# A minibinder against the mRNA interferase YoeB

The starting design was an 80-residue minibinder that laid its second helix across a helical face of the target and paired its third strand with the target's N-terminal strand. The target was a putative mRNA interferase, YoeB, from Bacteroidota.

Target sequence: MEVVYKEKALKDLLYWKKSGDLNAQHKISKLVYDIQLHPKTGLGKPEELKYELSGLWSRKIDKKNRLIYEIHKDCIHILSMLGHYSDK

Starting design: DKKKKKKKKLLKKIEKKMKKIKKLDPEEKSEVLIELIILMVELLKVDKDPSFFEFSVDDNIYVYVPYNDDDDEEVEVRVR

Folding the sequences together gives this model.
């Protein structure tokens, strides 16, 4: 299954590298791998989002951060991986 | 100049990881692939002269990093 990293997700990857948080970086790689195998189940408490975020999915990176993605027929779009969708 | 030195260092790191990834199991490949994507994005920040990057890691994994002349167009990376 093809994985597409959108621009925000690429900026977030750079953030994580500069942060030096190796646990978060490792978790992100595991989440992306897991999403490719079973997009709706598995690691990180998969959750389908609602309302203005309807159609998007979430996986937990840590207490404050989520990986947000979109499931398409033949690919996964990684939209962001920094912050929480209910946070400011 | 400084840009050429940074580009050369990044390309060396990318080449080294591409050689490493061929020997890894699928989960380990995923982790190194993300590291490759980060290096490729850093390369774009240093030098935007190449309009399109395509790296073939093996028969089934390609990384595309499109050059964007227009600030309005989004940069993305595709991994097959």
């Amino acid at each position: 299954m093809e994985v597409v990293y959108k621009e925000k997700a690429l900026k977030d990857l750079l953030y994580w590298k500069k942060s030096g948080d190796l646990n978060a970086q490792h978790k992100i790689s595991k989440l992306v791998y897991d999403i490719q195998l079973h997009p709706k189940t598995g690691l990180g408490k998969p959750e389908e989002l609602k309302y203005e975020l309807s159609g998007l999915w979430s996986r937990k990176i840590d207490k404050k951060n989520r990986l947000i993605y979109e499931i398409h027929k033949d690919c996964i779009h990684i939209l962001s991986m920094l912050g929480h969708y209910s946070d400011k | 100049d400084k840009k050429k030195k940074k580009k050369k260092k990044l390309l060396k790191k990318i080449e080294k990881k591409m050689k490493k990834i061929k020997k890894l199991d699928p989960e380990e490949k995923s982790e190194v692939l993300i590291e490759l994507i980060i290096l490729m994005v850093e390369l774009l920040k240093v030098d935007k002269d190449p309009s399109f990057f395509e790296f073939s890691v093996d028969d089934n994994i390609y990384v595309y990093v499109p050059y964007n002349d227009d600030d309005d167009e989004e940069v993305e990376v595709r991994v097959r």

The structures and effects on binding described here are computed, so they are plausible estimates rather than measurements.

Along binder helix 2, P26, E27 and S30 gathered around target Y33, and E31 hydrogen-bonded to target H26. Binder I34, I37, I38 and V41 covered a largely hydrophobic patch including target Y5, L10, L13 and I28. In strand 3, V75, V77 and V79 made backbone hydrogen bonds to target E7, Y5 and V3, respectively. Each step mutated the working design, meaning the best binder so far. Residues belong to the binder unless marked as the target's.

## The helix 2 face

Step 1 introduced I38R/E42L, and predicted affinity fell sharply. I38 had rested against target L13 and K17, while E42 only grazed target L14. The variant could not be placed reliably, so its contacts are unknown. Arginine probably suited a site between a leucine and a lysine poorly, but the two mutations cannot be separated.

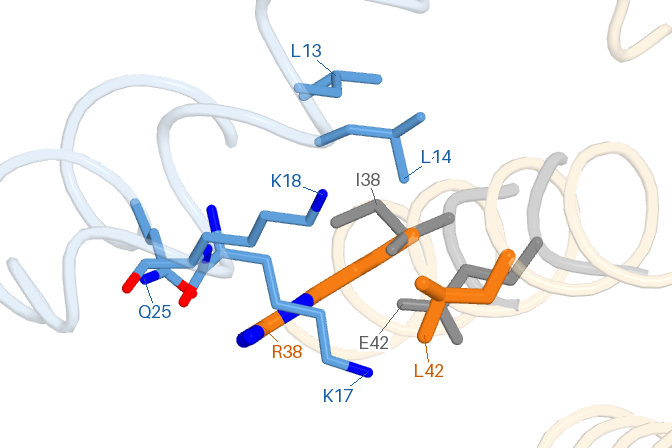
I38R/E42L laid onto the earlier pose near target L13, L14, K17, K18 and Q25, with old side chains gray, new ones orange and target residues blue. Each close-up shows one of several predicted models, with close polar atoms joined by dashes; the text counts only contacts that most of the models share.

## The strand pairing

In step 2, V79S came out far behind in the prediction. Valine had paired with the backbone of target V3 and leaned on target Y5; with serine, no dependable binding mode emerged. Serine offers less nonpolar surface and favors strands less, either of which could have loosened this end.

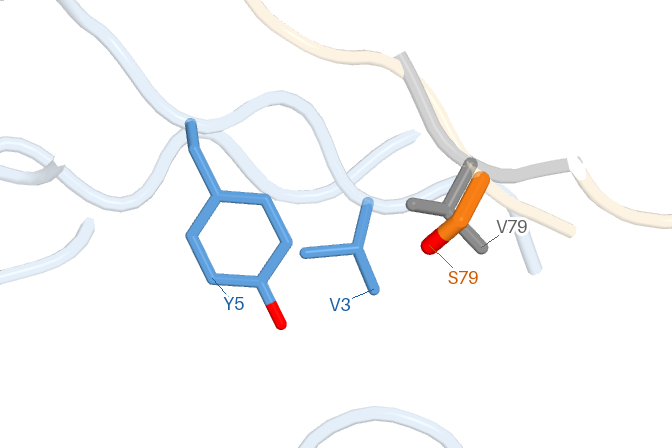
V79S beside target V3 and Y5.

Step 3, V79W, was computed to be strongly unfavorable too, again leaving the binder's placement uncertain. Tryptophan is hydrophobic but much bulkier. Together with serine, it suggests that the site beside target Y5 preferred a compact, beta-branched side chain.

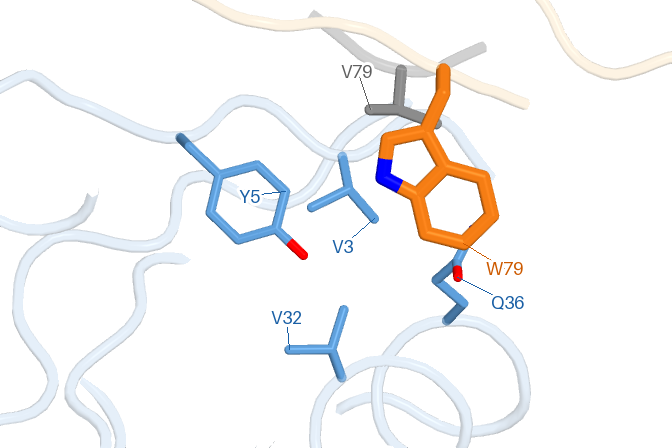
V79W with target V3, Y5, V32 and Q36.

With E76R in step 4, predicted affinity rose, and the variant became the working design. Glutamate had formed a salt bridge with target K6; arginine formed one with target E2 instead, while still touching target V4. The backbone pairing changed as well: E73 replaced V75 as the partner of target E7, and V77 lost its bond to target Y5. The strand had apparently slid by two residues, perhaps drawn by the new charge pair. Y64 also gained a hydrogen bond to target E2, although D72 now lay near the like charge of target E7.

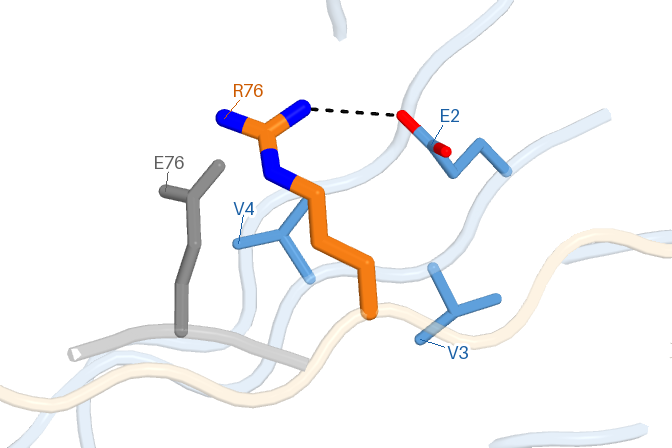
E76R with target E2, V3 and V4, the old binder laid onto the new pose.

Step 5 made Y64N in strand 2, which came out behind in the prediction. Tyrosine's hydrogen bond to target E2 disappeared, and asparagine made no lasting contact with the target, presumably because it was too short to reach.

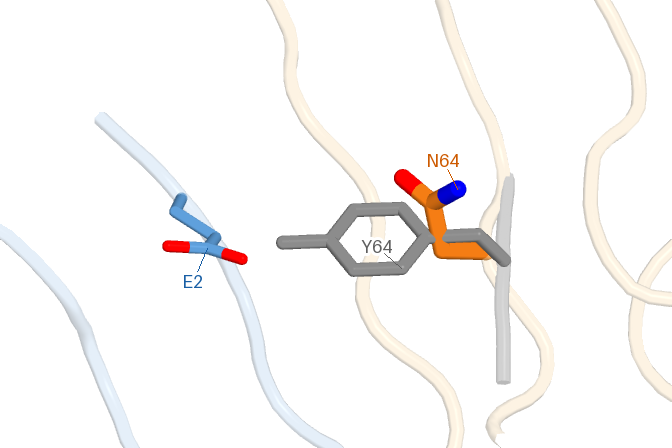
Y64N and target E2.

## The hydrophobic patch

I38M, in step 6, lowered predicted affinity. Isoleucine in this helix 2 position had touched target L13, L14 and K17, whereas methionine kept only the target's L13 and K17. A flexible, unbranched chain may have fitted the leucines less snugly.

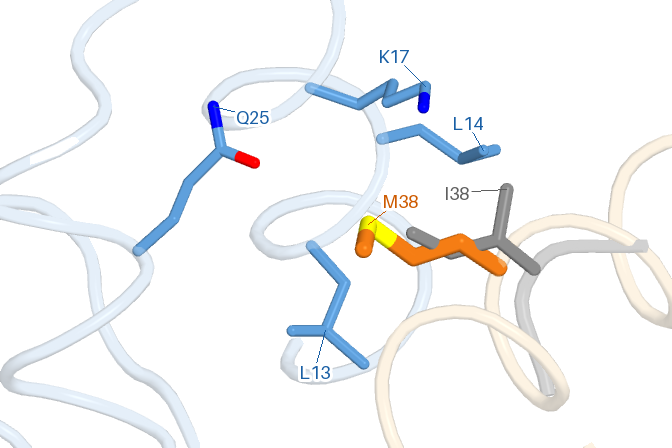
I38M among target L13, L14, K17 and Q25.

Step 7 tried I34L, and predicted affinity was essentially unchanged. Leucine retained isoleucine's contacts with target L13, I28 and S29 and added target Y5. The extra contact brought no evident benefit, and the working design kept I34.

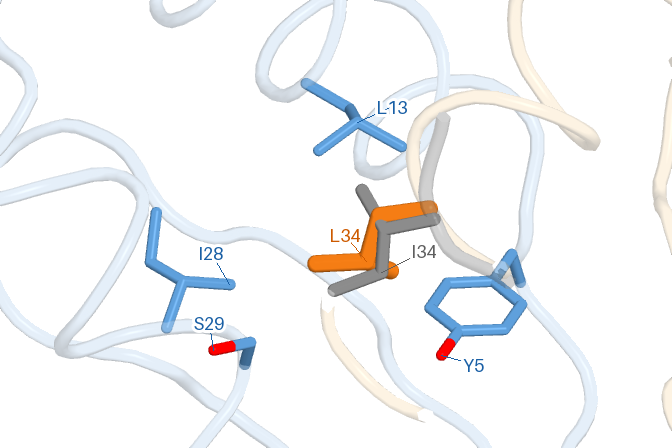
I34L with target Y5, L13, I28 and S29.

Step 8 combined I37V/E73I and came out far ahead in the prediction, so both mutations were carried forward. Neither position changed partners: residue 37 in helix 2 still met target Y5, and loop residue 73 still bonded to the backbone of target E7 and lay against target L10. Nearby, I34 gained target V32 and V77 gained target Y5, while I38 left target K17 and V79 lost a backbone bond to target M1.

Isoleucine at 73 plausibly gave target L10 a better hydrophobic neighbor and removed a negative charge near target E7. The smaller V37 may have let the helix settle differently. Neither mutation was tested alone, so the credit belongs to the pair.

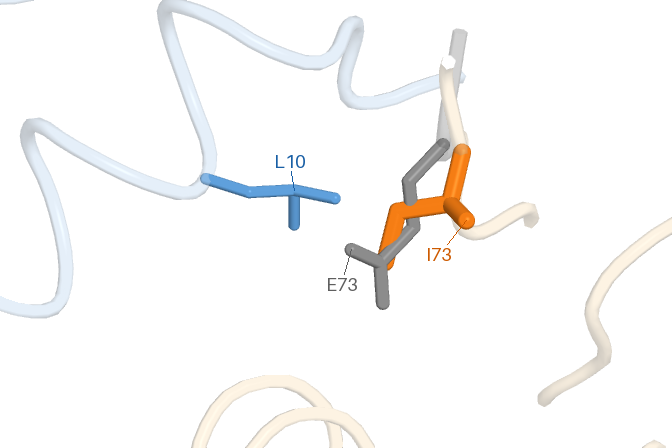
E73I against target L10.

## Helix 2 and its surroundings

In step 9, P26F/E42V was computed to be unfavorable. Phenylalanine touched target Y33 as proline had, and valine, like glutamate, only brushed target L14. These contacts do not explain the loss, though proline often suits the start of a helix.

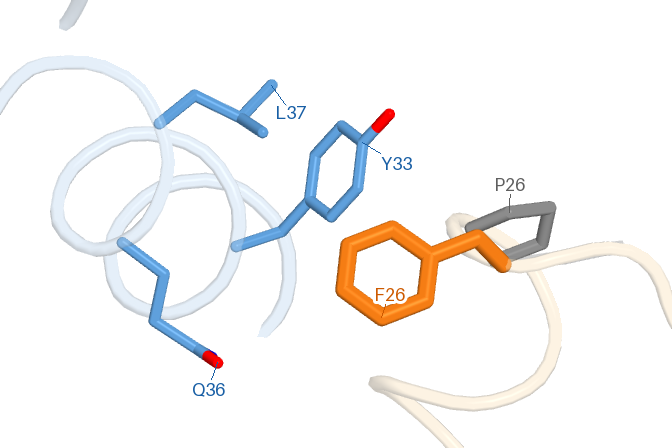
P26F near target Y33, Q36 and L37.

Step 10 brought E31D/I34L, and predicted affinity fell. E31 had lain against target S29 with a hydrogen bond involving the backbone; aspartate hydrogen-bonded to target H26 and S29. Leucine added target Y5, Q25 and I28 but gave up target V32, and P26 came away from target Y33. The new contacts may have come at the price of a less well seated helix.

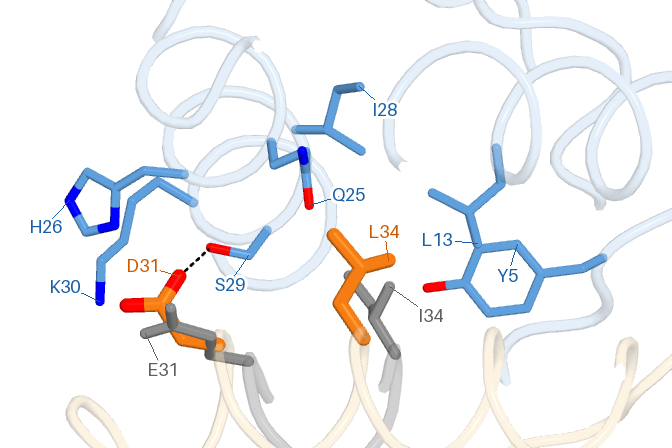
E31D/I34L with target residues including Y5, L13, H26, I28 and S29.

S30P/K45I, in step 11, came out far behind in the prediction. Residue 30 stayed on target Y33, and residue 45 remained at the fringe of target L14, but P26 and E27 both lost target Y33. Proline lacks the amide hydrogen needed within a helix, so it may have distorted the beginning of helix 2.

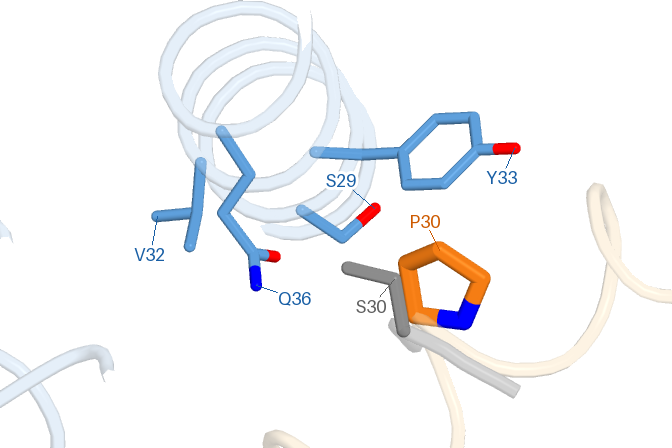
S30P with target S29, V32, Y33 and Q36.

In step 12, the loop mutation P50A reduced predicted affinity. Neither proline nor alanine made sustained contact with the target. Elsewhere, I38 and V41 picked up target K17 and L14, and D72 no longer rested on target E7. The contacts give no clear cause; a more flexible loop is one possibility.

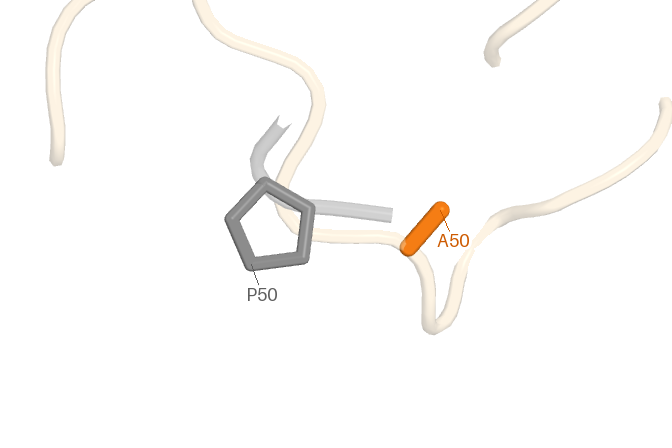
P50A, with the old binder laid onto the new pose and no target residue close enough to draw.

Step 13 returned to I34L alone, which this time was computed to be unfavorable. Leucine kept target L13 and S29 and reached target Y5 and I28, but lost target V32. That contact had appeared only in step 8, which may explain why the same mutation was neutral in step 7. A substitution's effect can depend on the design around it.

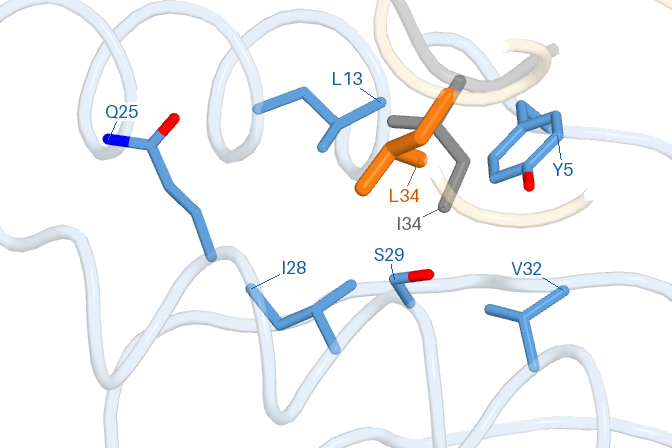
I34L with target Y5, L13, Q25, I28, S29 and V32.

## Around target E2 and Y33

Step 14 placed R78I in strand 3, and predicted affinity dropped. Both side chains lay against target E2. Although R78 was no longer forming its original salt bridge there, its positive charge probably suited the acidic neighbor better than a hydrocarbon did.

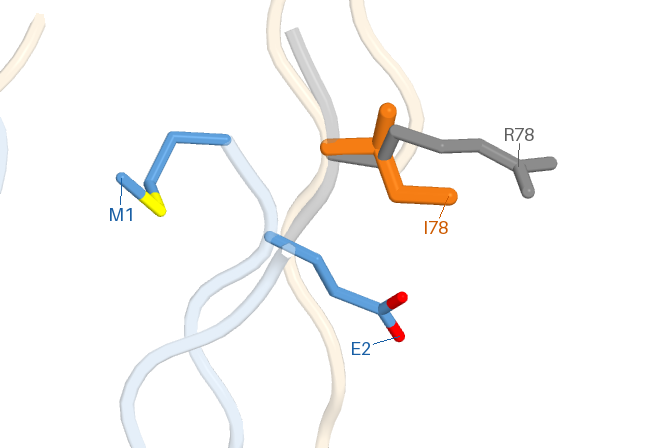
R78I beside target M1 and E2.

In step 15, S30P/D49G was computed to be strongly unfavorable. Loop residue 49 had no stable target contact in either form. Proline kept target Y33 and added target S29, but P26 and E27 again lost target Y33, and I34 lost target V32. The resemblance to step 11 points toward proline, although S30P was never tested alone.

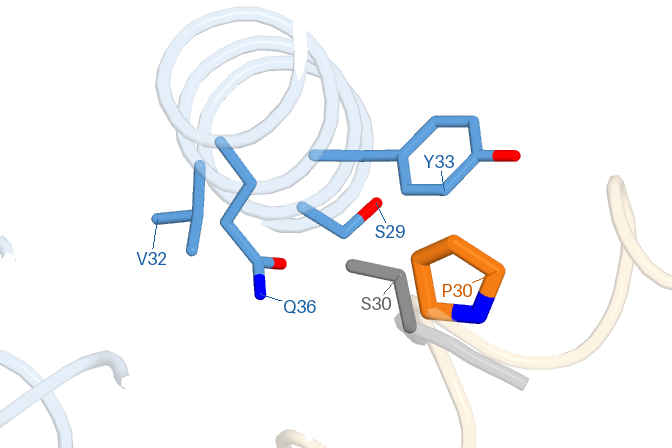
S30P near target S29, V32, Y33 and Q36.

With R76L in step 16, predicted affinity fell steeply. Leucine still touched target V4 but lost the salt bridge and packing with target E2, and the backbone bond between I73 and target E7 also disappeared. Since arginine outdid both glutamate and leucine here, its charge pair likely helped hold the strand in place.

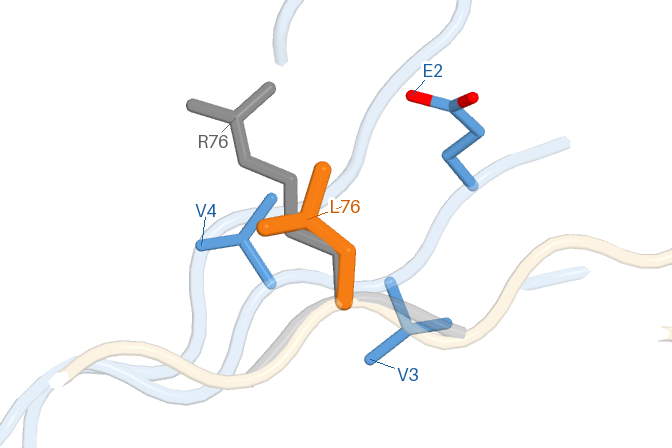
R76L with target E2, V3 and V4.

## The whole interface

The best design was that of step 8, carrying I37V/E73I/E76R. It came out far ahead of the start in predicted affinity, with a confidently modelled interface.

Final design: DKKKKKKKKLLKKIEKKMKKIKKLDPEEKSEVLIELVILMVELLKVDKDPSFFEFSVDDNIYVYVPYNDDDDIEVRVRVR

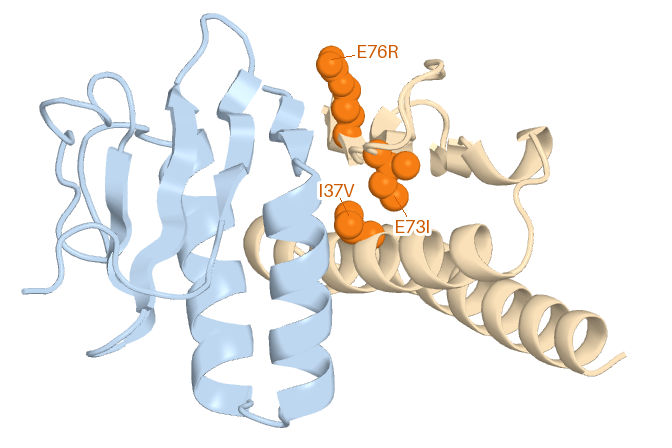
The final complex, with the target pale blue, the binder pale orange and the I37V/E73I/E76R side chains as orange spheres.

The predictions favored a binder that extended the target's sheet, with I73, V75 and V77 pairing with the backbone of target E7, Y5 and V3. These beta-branched hydrophobic side chains also covered target L10 and Y5. Around target E2, the preference was for arginine at 76 and 78 and a long hydrogen-bond donor, tyrosine, at 64, while E74 supplied a negative partner for target K6.

On helix 2, the predictions favored compact, branched hydrophobics: I34 against target L13, S29 and V32, V37 (introduced together with I73) against target Y5, I38 against target L13, and V41 against target L10. P26, E27 and S30 were best left around target Y33.

They argued against leucine or glutamate at 76, methionine at 38, leucine at 34 in the final setting, and alanine in place of P50. Serine and tryptophan at 79 were disfavored in the starting strand register. Proline at 30 and arginine at 38 also looked worth avoiding, though each was seen only alongside another mutation.